# Reading a nanobody interface on a DUF3221 domain, one change at a time

Target, DUF3221 domain-containing protein from Rubinisphaera (possibly one domain of it): MYLVLACGLLVLAGCGGSGDVTRGDVVGTVTFNGEPVEEGFIQFIPVPGVEGAPVKLWIRDGKFDSTRDEIDNRGIPVGMNRVEIIGRKATGKQIKVMGEVEDEVIQFIPARYNEESELQLDVPAKQITHDFELTE

Starting binder, a nanobody (VHH): QVKLQESGGGLVQPGGSLRLSCASSVPSIGIYAMGWYRQAPGKQRELVAGISYDGSTKYADSVKGRFTISRDDAKNTVFLQMNSLTTEDTAVYYCNALMLGRVSLEDYWGQGTQVTVSS

This is the structural model for those sequences.
Amino acid sequence: MYLVLACGLLVLAGCGGSGDVTRGDVVGTVTFNGEPVEEGFIQFIPVPGVEGAPVKLWIRDGKFDSTRDEIDNRGIPVGMNRVEIIGRKATGKQIKVMGEVEDEVIQFIPARYNEESELQLDVPAKQITHDFELTE
Amino acid sequence: QVKLQESGGGLVQPGGSLRLSCASSVPSIGIYAMGWYRQAPGKQRELVAGISYDGSTKYADSVKGRFTISRDDAKNTVFLQMNSLTTEDTAVYYCNALMLGRVSLEDYWGQGTQVTVSS
Repeated sequence: MYLVLACGLLVLAGCGGSGDVTRGDVVGTVTFNGEPVEEGFIQFIPVPGVEGAPVKLWIRDGKFDSTRDEIDNRGIPVGMNRVEIIGRKATGKQIKVMGEVEDEVIQFIPARYNEESELQLDVPAKQITHDFELTE
Repeated sequence: QVKLQESGGGLVQPGGSLRLSCASSVPSIGIYAMGWYRQAPGKQRELVAGISYDGSTKYADSVKGRFTISRDDAKNTVFLQMNSLTTEDTAVYYCNALMLGRVSLEDYWGQGTQVTVSS
């Protein structure tokens, strides 16, 4: 029974809508050394071979939610995603940014959770909950 | 190494339009703000338009209503749509990115792209 080959060919022949990405959703928390990350970002980056573009979400009060995020609420590409996480905190100093005085902010999450991240999450075609417990 | 690549500059007639692009190869998650500055001969570099991590924008008074800054986070790219150009817009346009560092904000600059508005 080689309907699988015919199905494969049909998929190729039916690719008039190529570029559509199946999406799931991820809702969860982020802590660092047991404390909620009050403000930051979490980014889901499809690994090579997984269709879709990176999705960046706010972390607020230790929580993130792809279903209602202010930046991107389209959901997360289904498949394996590399995960990057940063936390933002004020230094107590003021600086000038684009002519405006602002509180200086730095990133406090270790590089192994962002620039050098090996975190991954396999995102299914549904909503899941996943919590990230980060340590120094 | 510099990780900002500008494109889209060139020669255009008054009243015309150009779209500048700045692709960033630095991690997008760490970008605090991106923007465009310009410098005409004999003048100081000035802010043209900026867009911050939260999506808020800022424009120089001289370009409000004519220029639009936008961002595509998926491609780590910022754009400057320049409409209704005049000779006063002639300058080298520089892309800037401010990155979150562990100690302070860090500046990155592109090499610049020439925009010339002339009949």

The target site is mostly strand, with loops at its edges. Glu100, Glu102 and Glu104 give it a strongly acidic stretch, Arg88 and Lys56 add positive charge, and Phe41, Trp58, Ile95, Val97, Met98, Val105 and Ile106 offer greasy surface.

The starting binder reaches it with all three CDRs. In CDR1, Ile29 sits among target Phe41 and Ile86, while Tyr32 rests on Val97 and Val105 and hydrogen-bonds to Glu102. In CDR2, Tyr53 covers Phe41, Trp58 and Arg88, and Lys58 forms a salt bridge with Glu100. In CDR3, Leu98, Leu100 and Leu105 supply hydrophobic contact, Gly101 pairs backbone to backbone with Gln107, and the Arg102 side chain hydrogen-bonds to the backbone of Gln107.

Nothing here was measured at the bench: structures and binding outcomes alike are computed predictions. Binder numbering simply counts along the chain, so it won't match the usual antibody schemes.

Each candidate below is compared with the template, meaning the best design so far.

## 1. p.Arg102Gln + p.Ser104Thr

Introduce p.Arg102Gln + p.Ser104Thr, both in CDR3, and what you get is a large predicted decline in binding. The template stays as it was.

Arg102 starts out hydrogen-bonded to the backbone of target Gln107 and lying against Phe108. Ser104 only grazes Glu104 and Ile106. With both changes in, the model can't place the binder reliably, so there are no new contacts to read. Glutamine is shorter than arginine and uncharged, which may weaken the hold on this edge, but the two changes aren't separated.

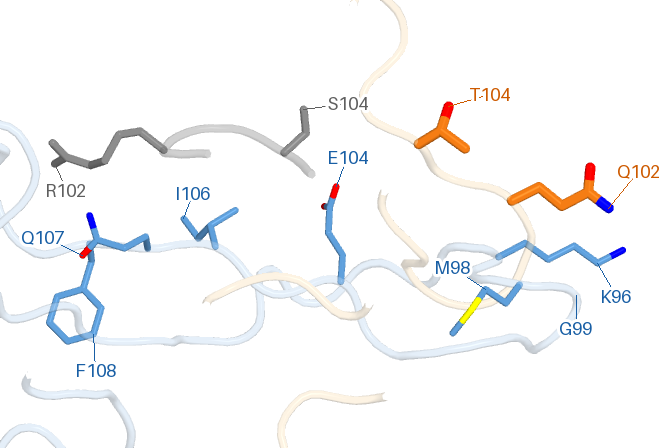
Binder p.Arg102Gln + p.Ser104Thr laid onto the earlier pose, old side chains gray and new ones orange, near target Glu104, Gln107 and Phe108 in blue. These views use one predicted model apiece and draw its polar contacts as dashes; the text counts only contacts that most of the models share.

## 2. p.Tyr32Arg + p.Arg102Gly

Here p.Tyr32Arg + p.Arg102Gly is examined, one change in CDR1 and one in CDR3. Predicted binding to the target is greatly diminished by the pair, and the template is kept.

Tyr32 had its ring on target Val97 and Val105 and a hydrogen bond to Glu102. Arg102 had its hydrogen bond to the Gln107 backbone. The candidate again has no dependable pose. Glycine has no side chain to replace what Arg102 was doing, which probably hurts. How much Arg32 adds to the damage can't be told from this pair.

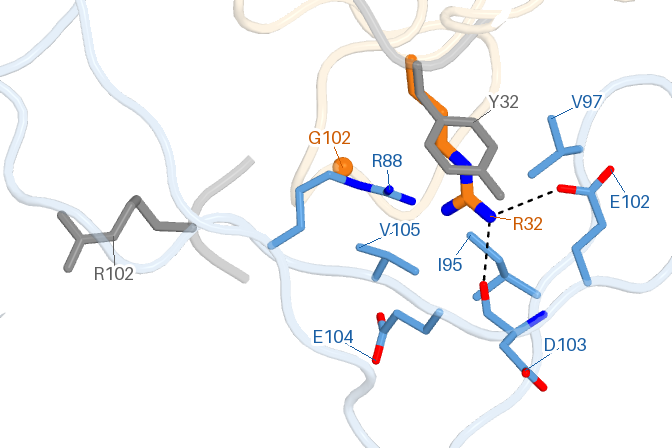
Binder p.Tyr32Arg + p.Arg102Gly beside target Arg88, Val97, Glu102 and Val105.

## 3. p.Leu100Met

If this binder is edited by p.Leu100Met, in CDR3, it is predicted to bind the target much less strongly. The change is not carried forward.

Leu100 lies on target Arg88, Val105 and Ile106. Methionine is also hydrophobic and similar in size, so on paper this is a gentle swap. The model nevertheless loses confidence in where the binder sits, and the contacts don't explain so large a drop.

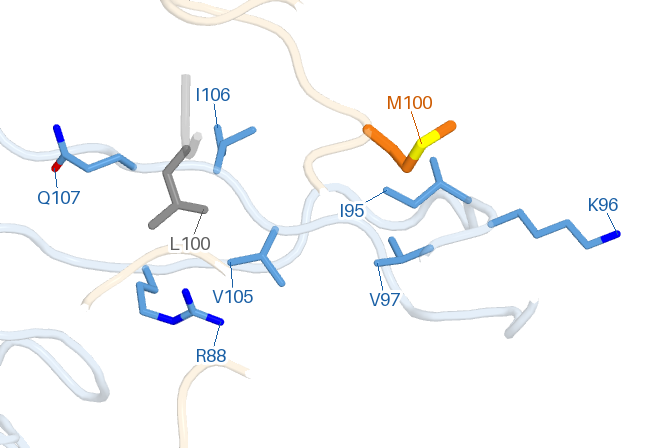
Binder p.Leu100Met laid onto the earlier pose, near target Arg88, Val105 and Ile106.

## 4. p.Gly50Asn + p.Asp54Ile

Effect on predicted affinity, p.Gly50Asn + p.Asp54Ile: strongly detrimental. Both changes are in CDR2, and the template survives again.

Gly50 just brushes target Met98, and Asp54 has no steady partner on the target. Little contact was at stake, yet no trustworthy pose comes back. One plausible reason is that asparagine puts bulk where glycine had none, close to the target. Asp54Ile also trades a charge for a greasy side chain, and nothing here says which change matters more.

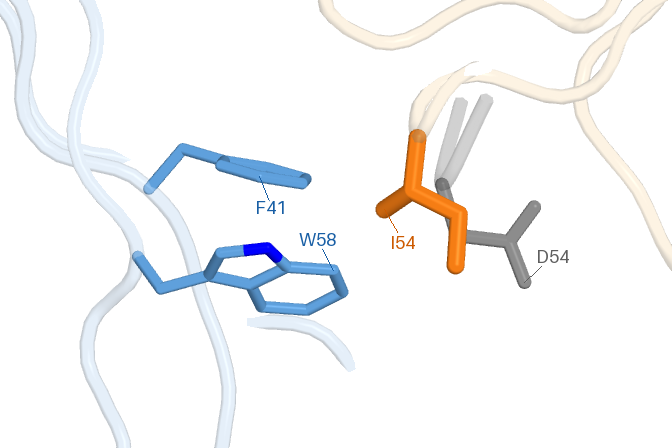
Binder p.Asp54Ile laid onto the earlier pose, near target Phe41 and Trp58.

## 5. p.Gly50Arg + p.Gly101Leu

p.Gly50Arg + p.Gly101Leu is a large loss for binding, as predicted. The template does not move.

This candidate fills two glycine positions, one in CDR2 and one in CDR3. Gly50 touches target Met98 only lightly, while Gly101 makes the backbone-to-backbone hydrogen bond with Gln107. The model finds no secure placement for the result. Large side chains at two close-fitting glycines may simply crowd the interface, though either one could be the main offender.

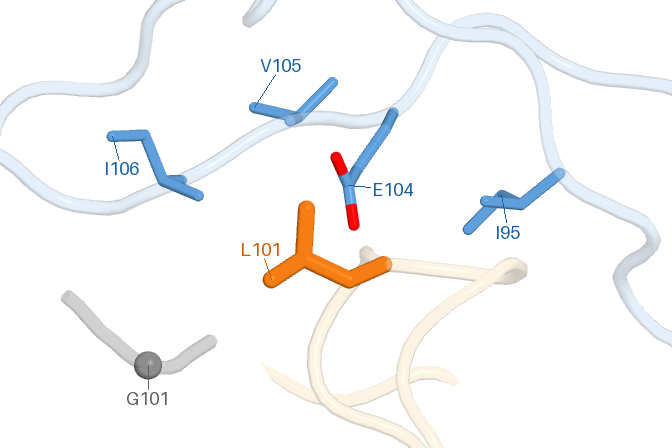
Binder p.Gly101Leu laid onto the earlier pose, near target Ile95, Glu104, Val105 and Ile106.

## 6. p.Ser52Arg

If we introduce p.Ser52Arg in CDR2, what we will see, according to the model, is tighter binding. This single change goes into the template.

Ser52 did little more than skim target Met98. Arg52 lies across Met98 and forms a salt bridge with Glu102. Nearby, the Lys58 side chain picks up a hydrogen bond to the Met98 backbone, and the backbone of Leu105 gains one to Glu104. A positive charge facing an acidic stretch is a sensible explanation for the gain.

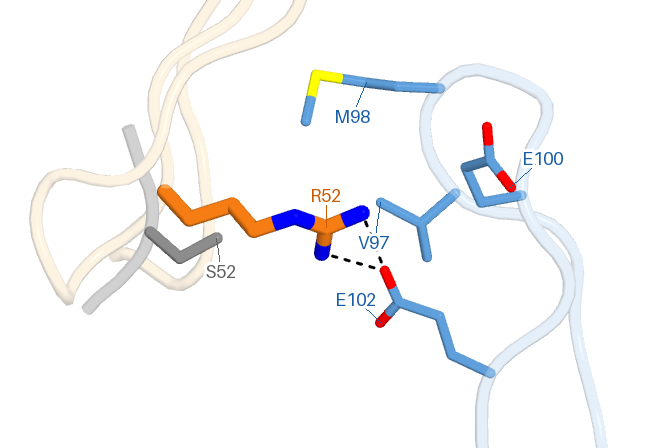
Binder p.Ser52Arg beside target Val97, Met98, Glu100 and Glu102.

## 7. p.Tyr32Asp + p.Met99Tyr

Introduce p.Tyr32Asp + p.Met99Tyr and what you get is a predicted improvement in binding. Both changes join the template.

In CDR1, Tyr32 was resting on target Val97 and hydrogen-bonding to Glu102. Asp32 gives that up for a salt bridge with Arg88. In CDR3, Met99 had no steady contact, whereas Tyr99 lies against Glu115 and hydrogen-bonds to it. Ile29 loses Gln43 and Leu100 loses Arg88, but Arg52 now also reaches Val97. The new charge pair and the new polar contact both suit their surroundings, and the credit can't be divided between them.

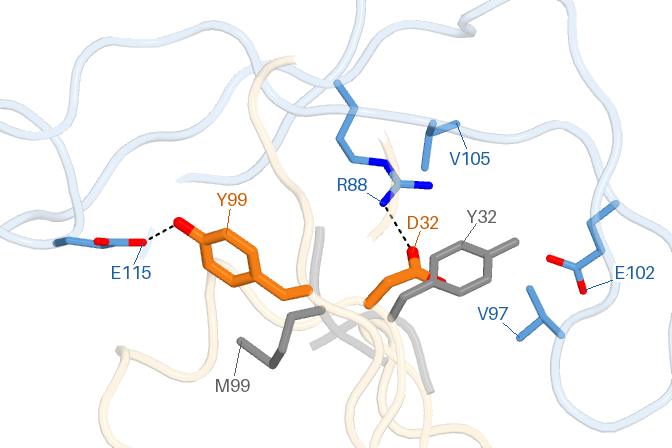
Binder p.Tyr32Asp + p.Met99Tyr beside target Arg88, Val97, Glu102 and Glu115.

## 8. p.Gly50Gln + p.Leu105Val

Here p.Gly50Gln + p.Leu105Val is examined, in CDR2 and CDR3. Predicted binding to the target is diminished by it, so neither change is kept.

Gln50 finds no steady contact of its own. Around it, Arg52 comes away from target Val97 and Met98, and Lys58 loses its hydrogen bond to the Met98 backbone. Leu105 had covered Ile95 and Glu104 with a backbone hydrogen bond to Glu104, while Val105 only skims Glu104 and Val105 of the target. Extra bulk at position 50 may be disturbing its neighbors, but the smaller residue at 105 is a confounder.

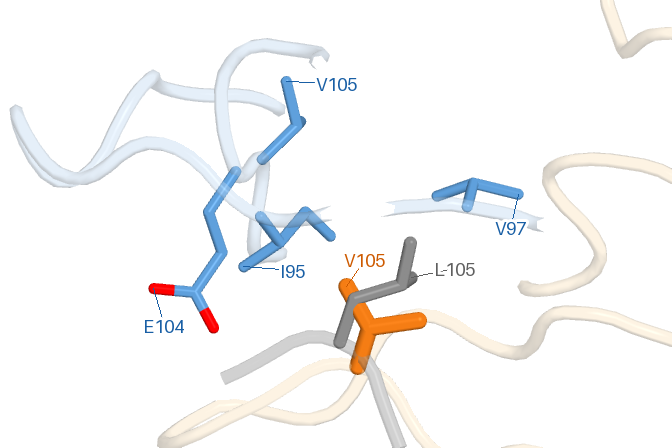
Binder p.Leu105Val beside target Ile95, Val97, Glu104 and Val105.

## 9. p.Gly30Phe + p.Leu100Met

If this binder is edited by p.Gly30Phe + p.Leu100Met, it is predicted to bind the target more strongly. Both changes enter the template.

Gly30, in CDR1, touched nothing steadily. Phe30 covers target Ile86, Gln107, Asn114 and Glu115. In CDR3, Met100 stays on Val105 and Ile106 and exchanges Gln107 for Arg88. Ser28 also gains a hydrogen bond to Lys56. The added aromatic surface probably helps, but it isn't isolated. Note that p.Leu100Met looked very poor on the starting binder, so its effect seems to depend on the background.

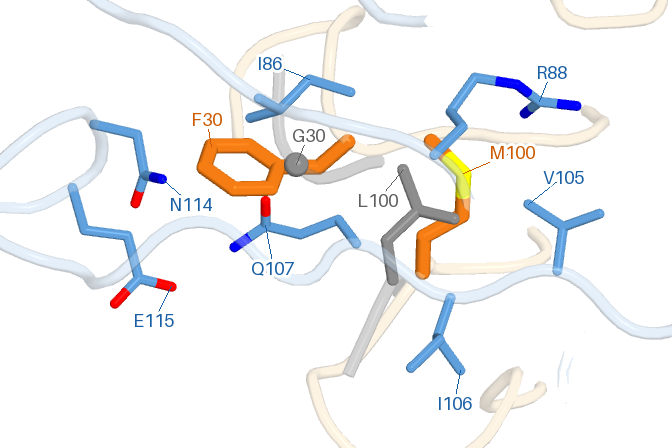
Binder p.Gly30Phe + p.Leu100Met beside target Ile86, Arg88, Ile106, Asn114 and Glu115.

## 10. p.Asp32Tyr + p.Leu105Ala

Effect on predicted affinity, p.Asp32Tyr + p.Leu105Ala: detrimental. The template keeps Asp32 and Leu105.

The first change restores the original CDR1 tyrosine, which goes back to target Val97, Glu102 and Val105 with a hydrogen bond to Glu102. What disappears is the salt bridge to Arg88. Ala105 keeps the backbone hydrogen bond to Glu104 but no longer reaches Ile95, and Arg52 retreats from Val97. Loss of the charge pair and loss of greasy surface are both reasonable suspects.

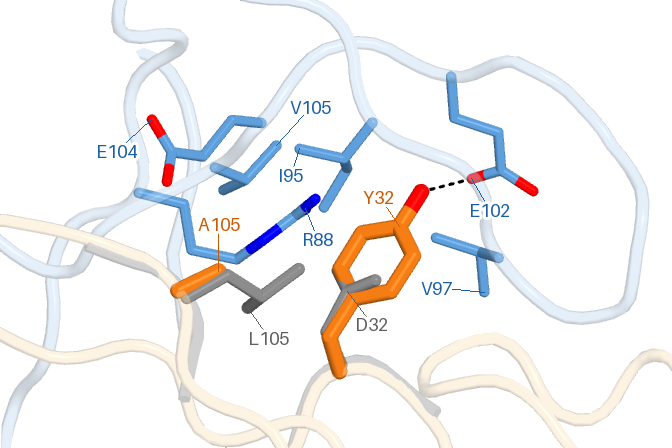
Binder p.Asp32Tyr + p.Leu105Ala beside target Arg88, Ile95, Val97, Glu102 and Glu104.

## 11. p.Leu98Ile + p.Arg102Ile

p.Leu98Ile + p.Arg102Ile is a large loss for binding, as predicted, and the template is unchanged.

Both changes are in CDR3. Ile98 still sits on target Val97, just as Leu98 did. Position 102 changes far more: Arg102 had been lying on Gln107 and Phe108 with a hydrogen bond to the Phe108 backbone, and Ile102 merely skims Ile106 and Gln107. Isoleucine can't make that side-chain hydrogen bond, which makes position 102 the likelier culprit, though not a proven one.

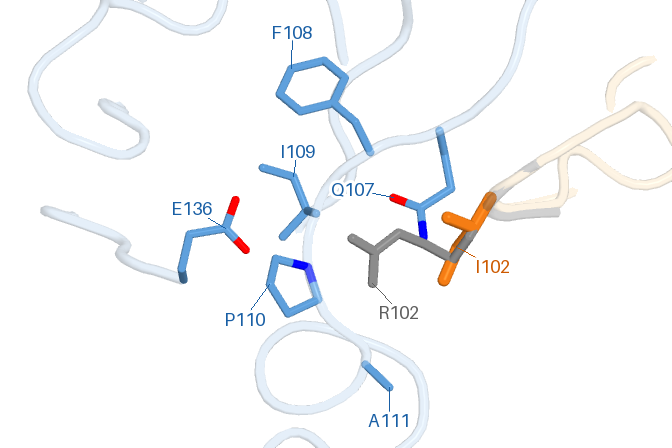
Binder p.Arg102Ile beside target Gln107, Phe108, Ile109 and Pro110.

## 12. p.Pro27Tyr

If we introduce p.Pro27Tyr at the edge of CDR1, what we will see is essentially steady predicted binding. With no clear gain, the template keeps proline.

Pro27 barely meets target Gln43 and Glu84. Tyr27 settles properly on both and adds Ile45. That is more contact for no visible return, and the contacts alone don't say why. Perhaps this spot is too peripheral to count for much.

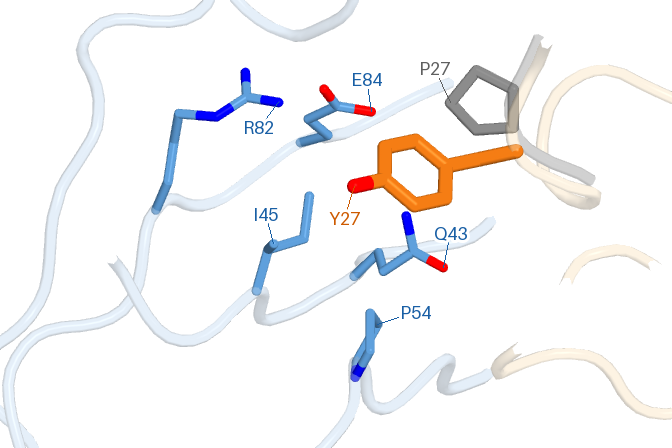
Binder p.Pro27Tyr beside target Gln43, Ile45 and Glu84.

## 13. p.Leu105Ser

Introduce p.Leu105Ser in CDR3 and what you get is no real shift in predicted binding. The template retains leucine.

Leu105 covers target Ile95 and Glu104. Ser105 loses the greasy contact with Ile95 but keeps the backbone hydrogen bond to Glu104 and adds one from its side chain. Arg52 lets go of Val97 at the same time. The new polar contact may roughly pay for the lost hydrophobic one.

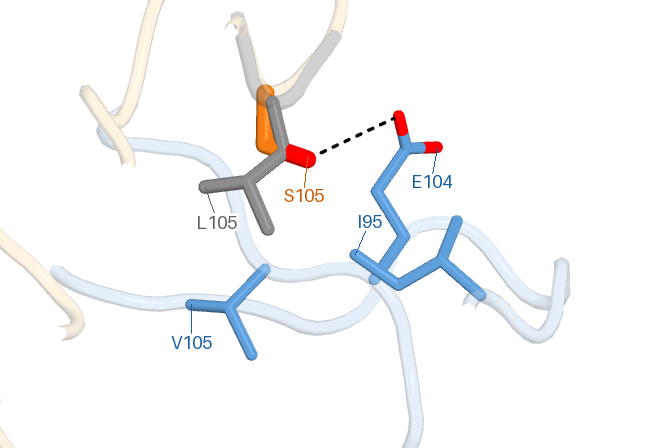
Binder p.Leu105Ser beside target Ile95, Glu104 and Val105.

## 14. p.Phe30Ile + p.Ser104Arg

Here p.Phe30Ile + p.Ser104Arg is examined, in CDR1 and CDR3. Predicted binding to the target is more or less unaffected by it, and the template stands.

Ile30 holds on to target Gln107 and Glu115 but gives up Ile86 and Asn114. Ser28 loses its hydrogen bond to Lys56, while Pro27 gains contact with Glu84 and Glu115. Arg104 still only grazes Glu104 and Ile106, despite a charge that should suit the glutamate. A smaller hydrophobic residue seems tolerable at position 30, unless the second change is masking a cost.

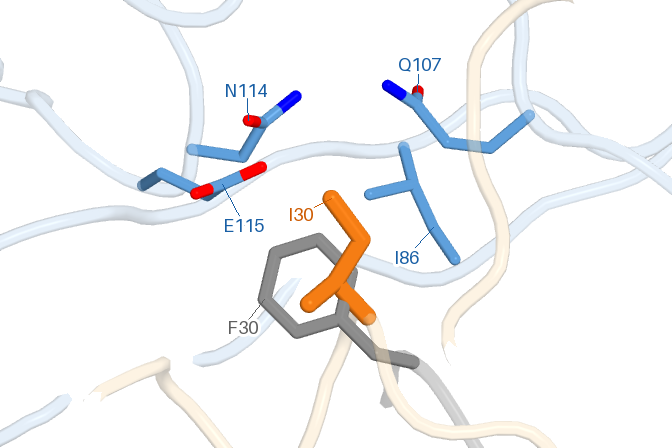
Binder p.Phe30Ile beside target Ile86, Gln107, Asn114 and Glu115.

## 15. p.Gly101Ala + p.Leu105Val

If this binder is edited by p.Gly101Ala + p.Leu105Val, it is predicted to bind the target about as strongly. Neither CDR3 change is adopted.

Ala101 preserves the backbone pairing with target Gln107. Val105 preserves the contacts with Ile95 and Glu104, including the backbone hydrogen bond. Arg102 shifts off Gln107 and Phe108 toward Pro110 and a salt bridge with Glu136. Both replacements are small and conservative, which fits the flat result.

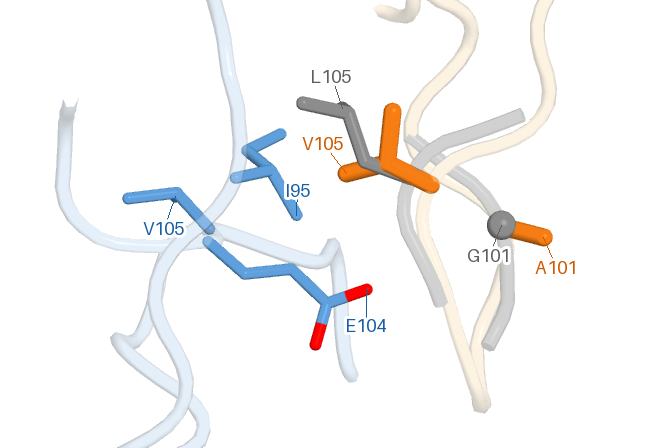
Binder p.Gly101Ala + p.Leu105Val beside target Ile95, Glu104 and Val105.

## 16. p.Phe30Tyr + p.Lys58Arg

Effect on predicted affinity, p.Phe30Tyr + p.Lys58Arg: none to speak of. The template is not updated.

Tyr30 stays on target Ile86, Asn114 and Glu115, and adds hydrogen bonds to Glu84 and to the Glu115 backbone. In CDR2, Arg58 repeats what Lys58 did: a salt bridge with Glu100 and a hydrogen bond to the Met98 backbone. Each change keeps the character of the original side chain, so a flat outcome is reasonable, even if the extra hydrogen bonds buy nothing visible.

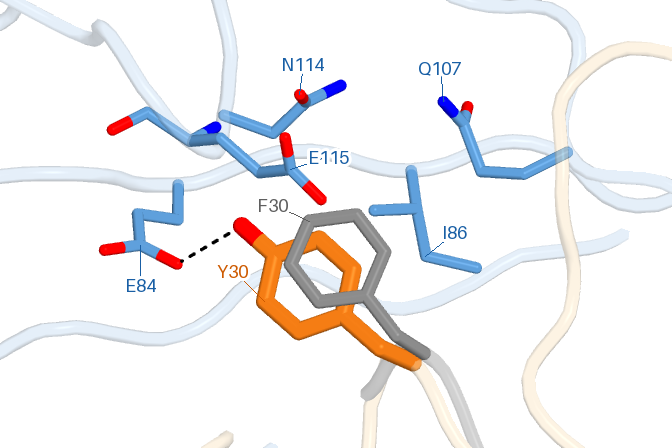
Binder p.Phe30Tyr beside target Glu84, Ile86, Asn114 and Glu115.

## 17. p.Ser28Gly + p.Leu105Gly

p.Ser28Gly + p.Leu105Gly is a large loss for binding, as predicted. The template keeps both original residues.

Gly28, in CDR1, has nothing with which to replace the serine's hydrogen bond to target Lys56, and neighboring Ile29 drops Gln43 and Lys56. Gly105 keeps its backbone hydrogen bond to Glu104 but loses the side-chain contact with Ile95. Removing two side chains at once likely costs real contact, and glycine's flexibility may add to the problem. The shares can't be separated.

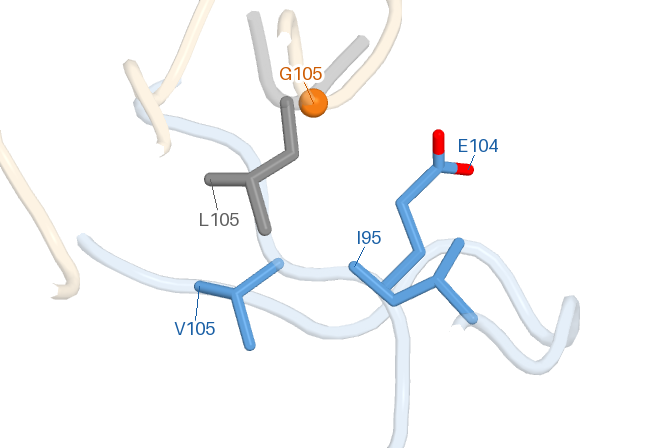
Binder p.Leu105Gly beside target Ile95, Glu104 and Val105.

## 18. p.Asp32His

If we introduce p.Asp32His in CDR1, what we will see is roughly steady binding, by prediction. The template keeps aspartate.

Asp32 holds target Arg88 through a salt bridge. His32 hydrogen-bonds to both Arg88 and Glu102 and rests on Val97, while Arg52 loses its contact with Val97 and Glu102. New polar contacts may be offsetting the lost charge pair.

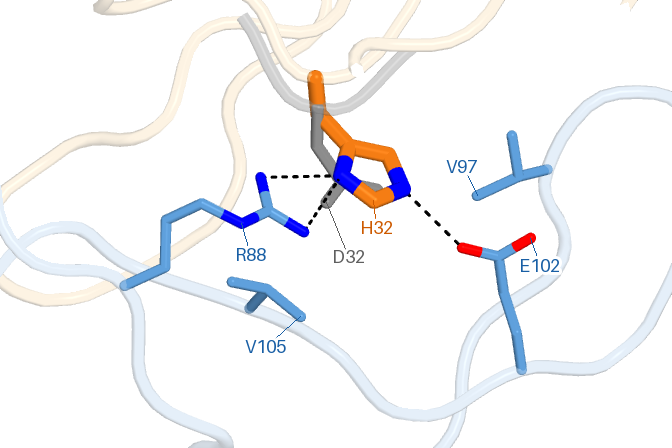
Binder p.Asp32His beside target Arg88, Val97, Glu102 and Val105.

## The final design

The best design is the template set by candidate 9. It carries p.Gly30Phe, p.Tyr32Asp, p.Ser52Arg, p.Met99Tyr and p.Leu100Met, and is predicted to bind far better than the starting binder, with a confidently modelled interface.

Final binder: QVKLQESGGGLVQPGGSLRLSCASSVPSIFIDAMGWYRQAPGKQRELVAGIRYDGSTKYADSVKGRFTISRDDAKNTVFLQMNSLTTEDTAVYYCNALYMGRVSLEDYWGQGTQVTVSS

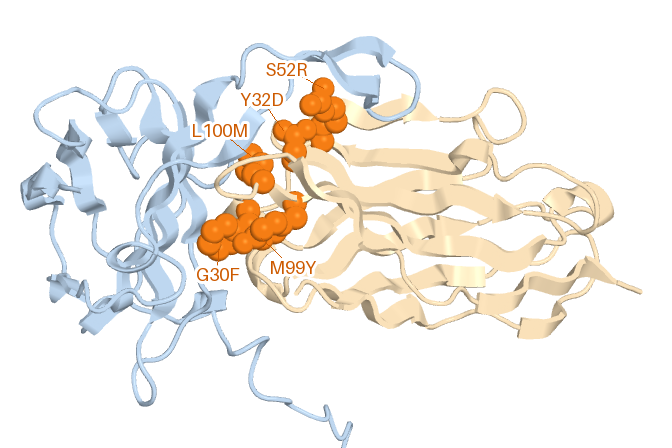
The whole final complex, target pale blue and binder pale orange, with the side chains that differ from the start as orange spheres.

## What this target wants from a binder

The predictions favor positive charge against the target's acidic stretch. Arg52 is the clearest case, since it was tested alone and pairs with Glu102. Lys58 serves Glu100, and arginine seems to do as well there. At position 32, facing Arg88, aspartate or histidine looks suitable. Tyrosine and arginine fared worse, though always alongside another change.

Position 30 favors a sizeable hydrophobic or aromatic side chain: phenylalanine, tyrosine and isoleucine come out alike. Tyr99 offers a polar contact to Glu115, but it arrived together with Asp32. Position 100 needs a hydrophobic residue on Val105 and Ile106, and whether methionine suits it depends on the rest of the binder.

Keep Arg102. Glutamine, glycine and isoleucine all came with large predicted losses, each time with a companion change. Keep position 101 small, because alanine is tolerated and the one candidate with leucine did badly. Leave Gly50 alone, since every larger residue tried there accompanied a loss. Position 105 accepts leucine, valine or serine, while alanine and glycine appeared only in weaker candidates.

Finally, more contact is not automatically better. Tyr27 and Tyr30 both added some without any predicted gain.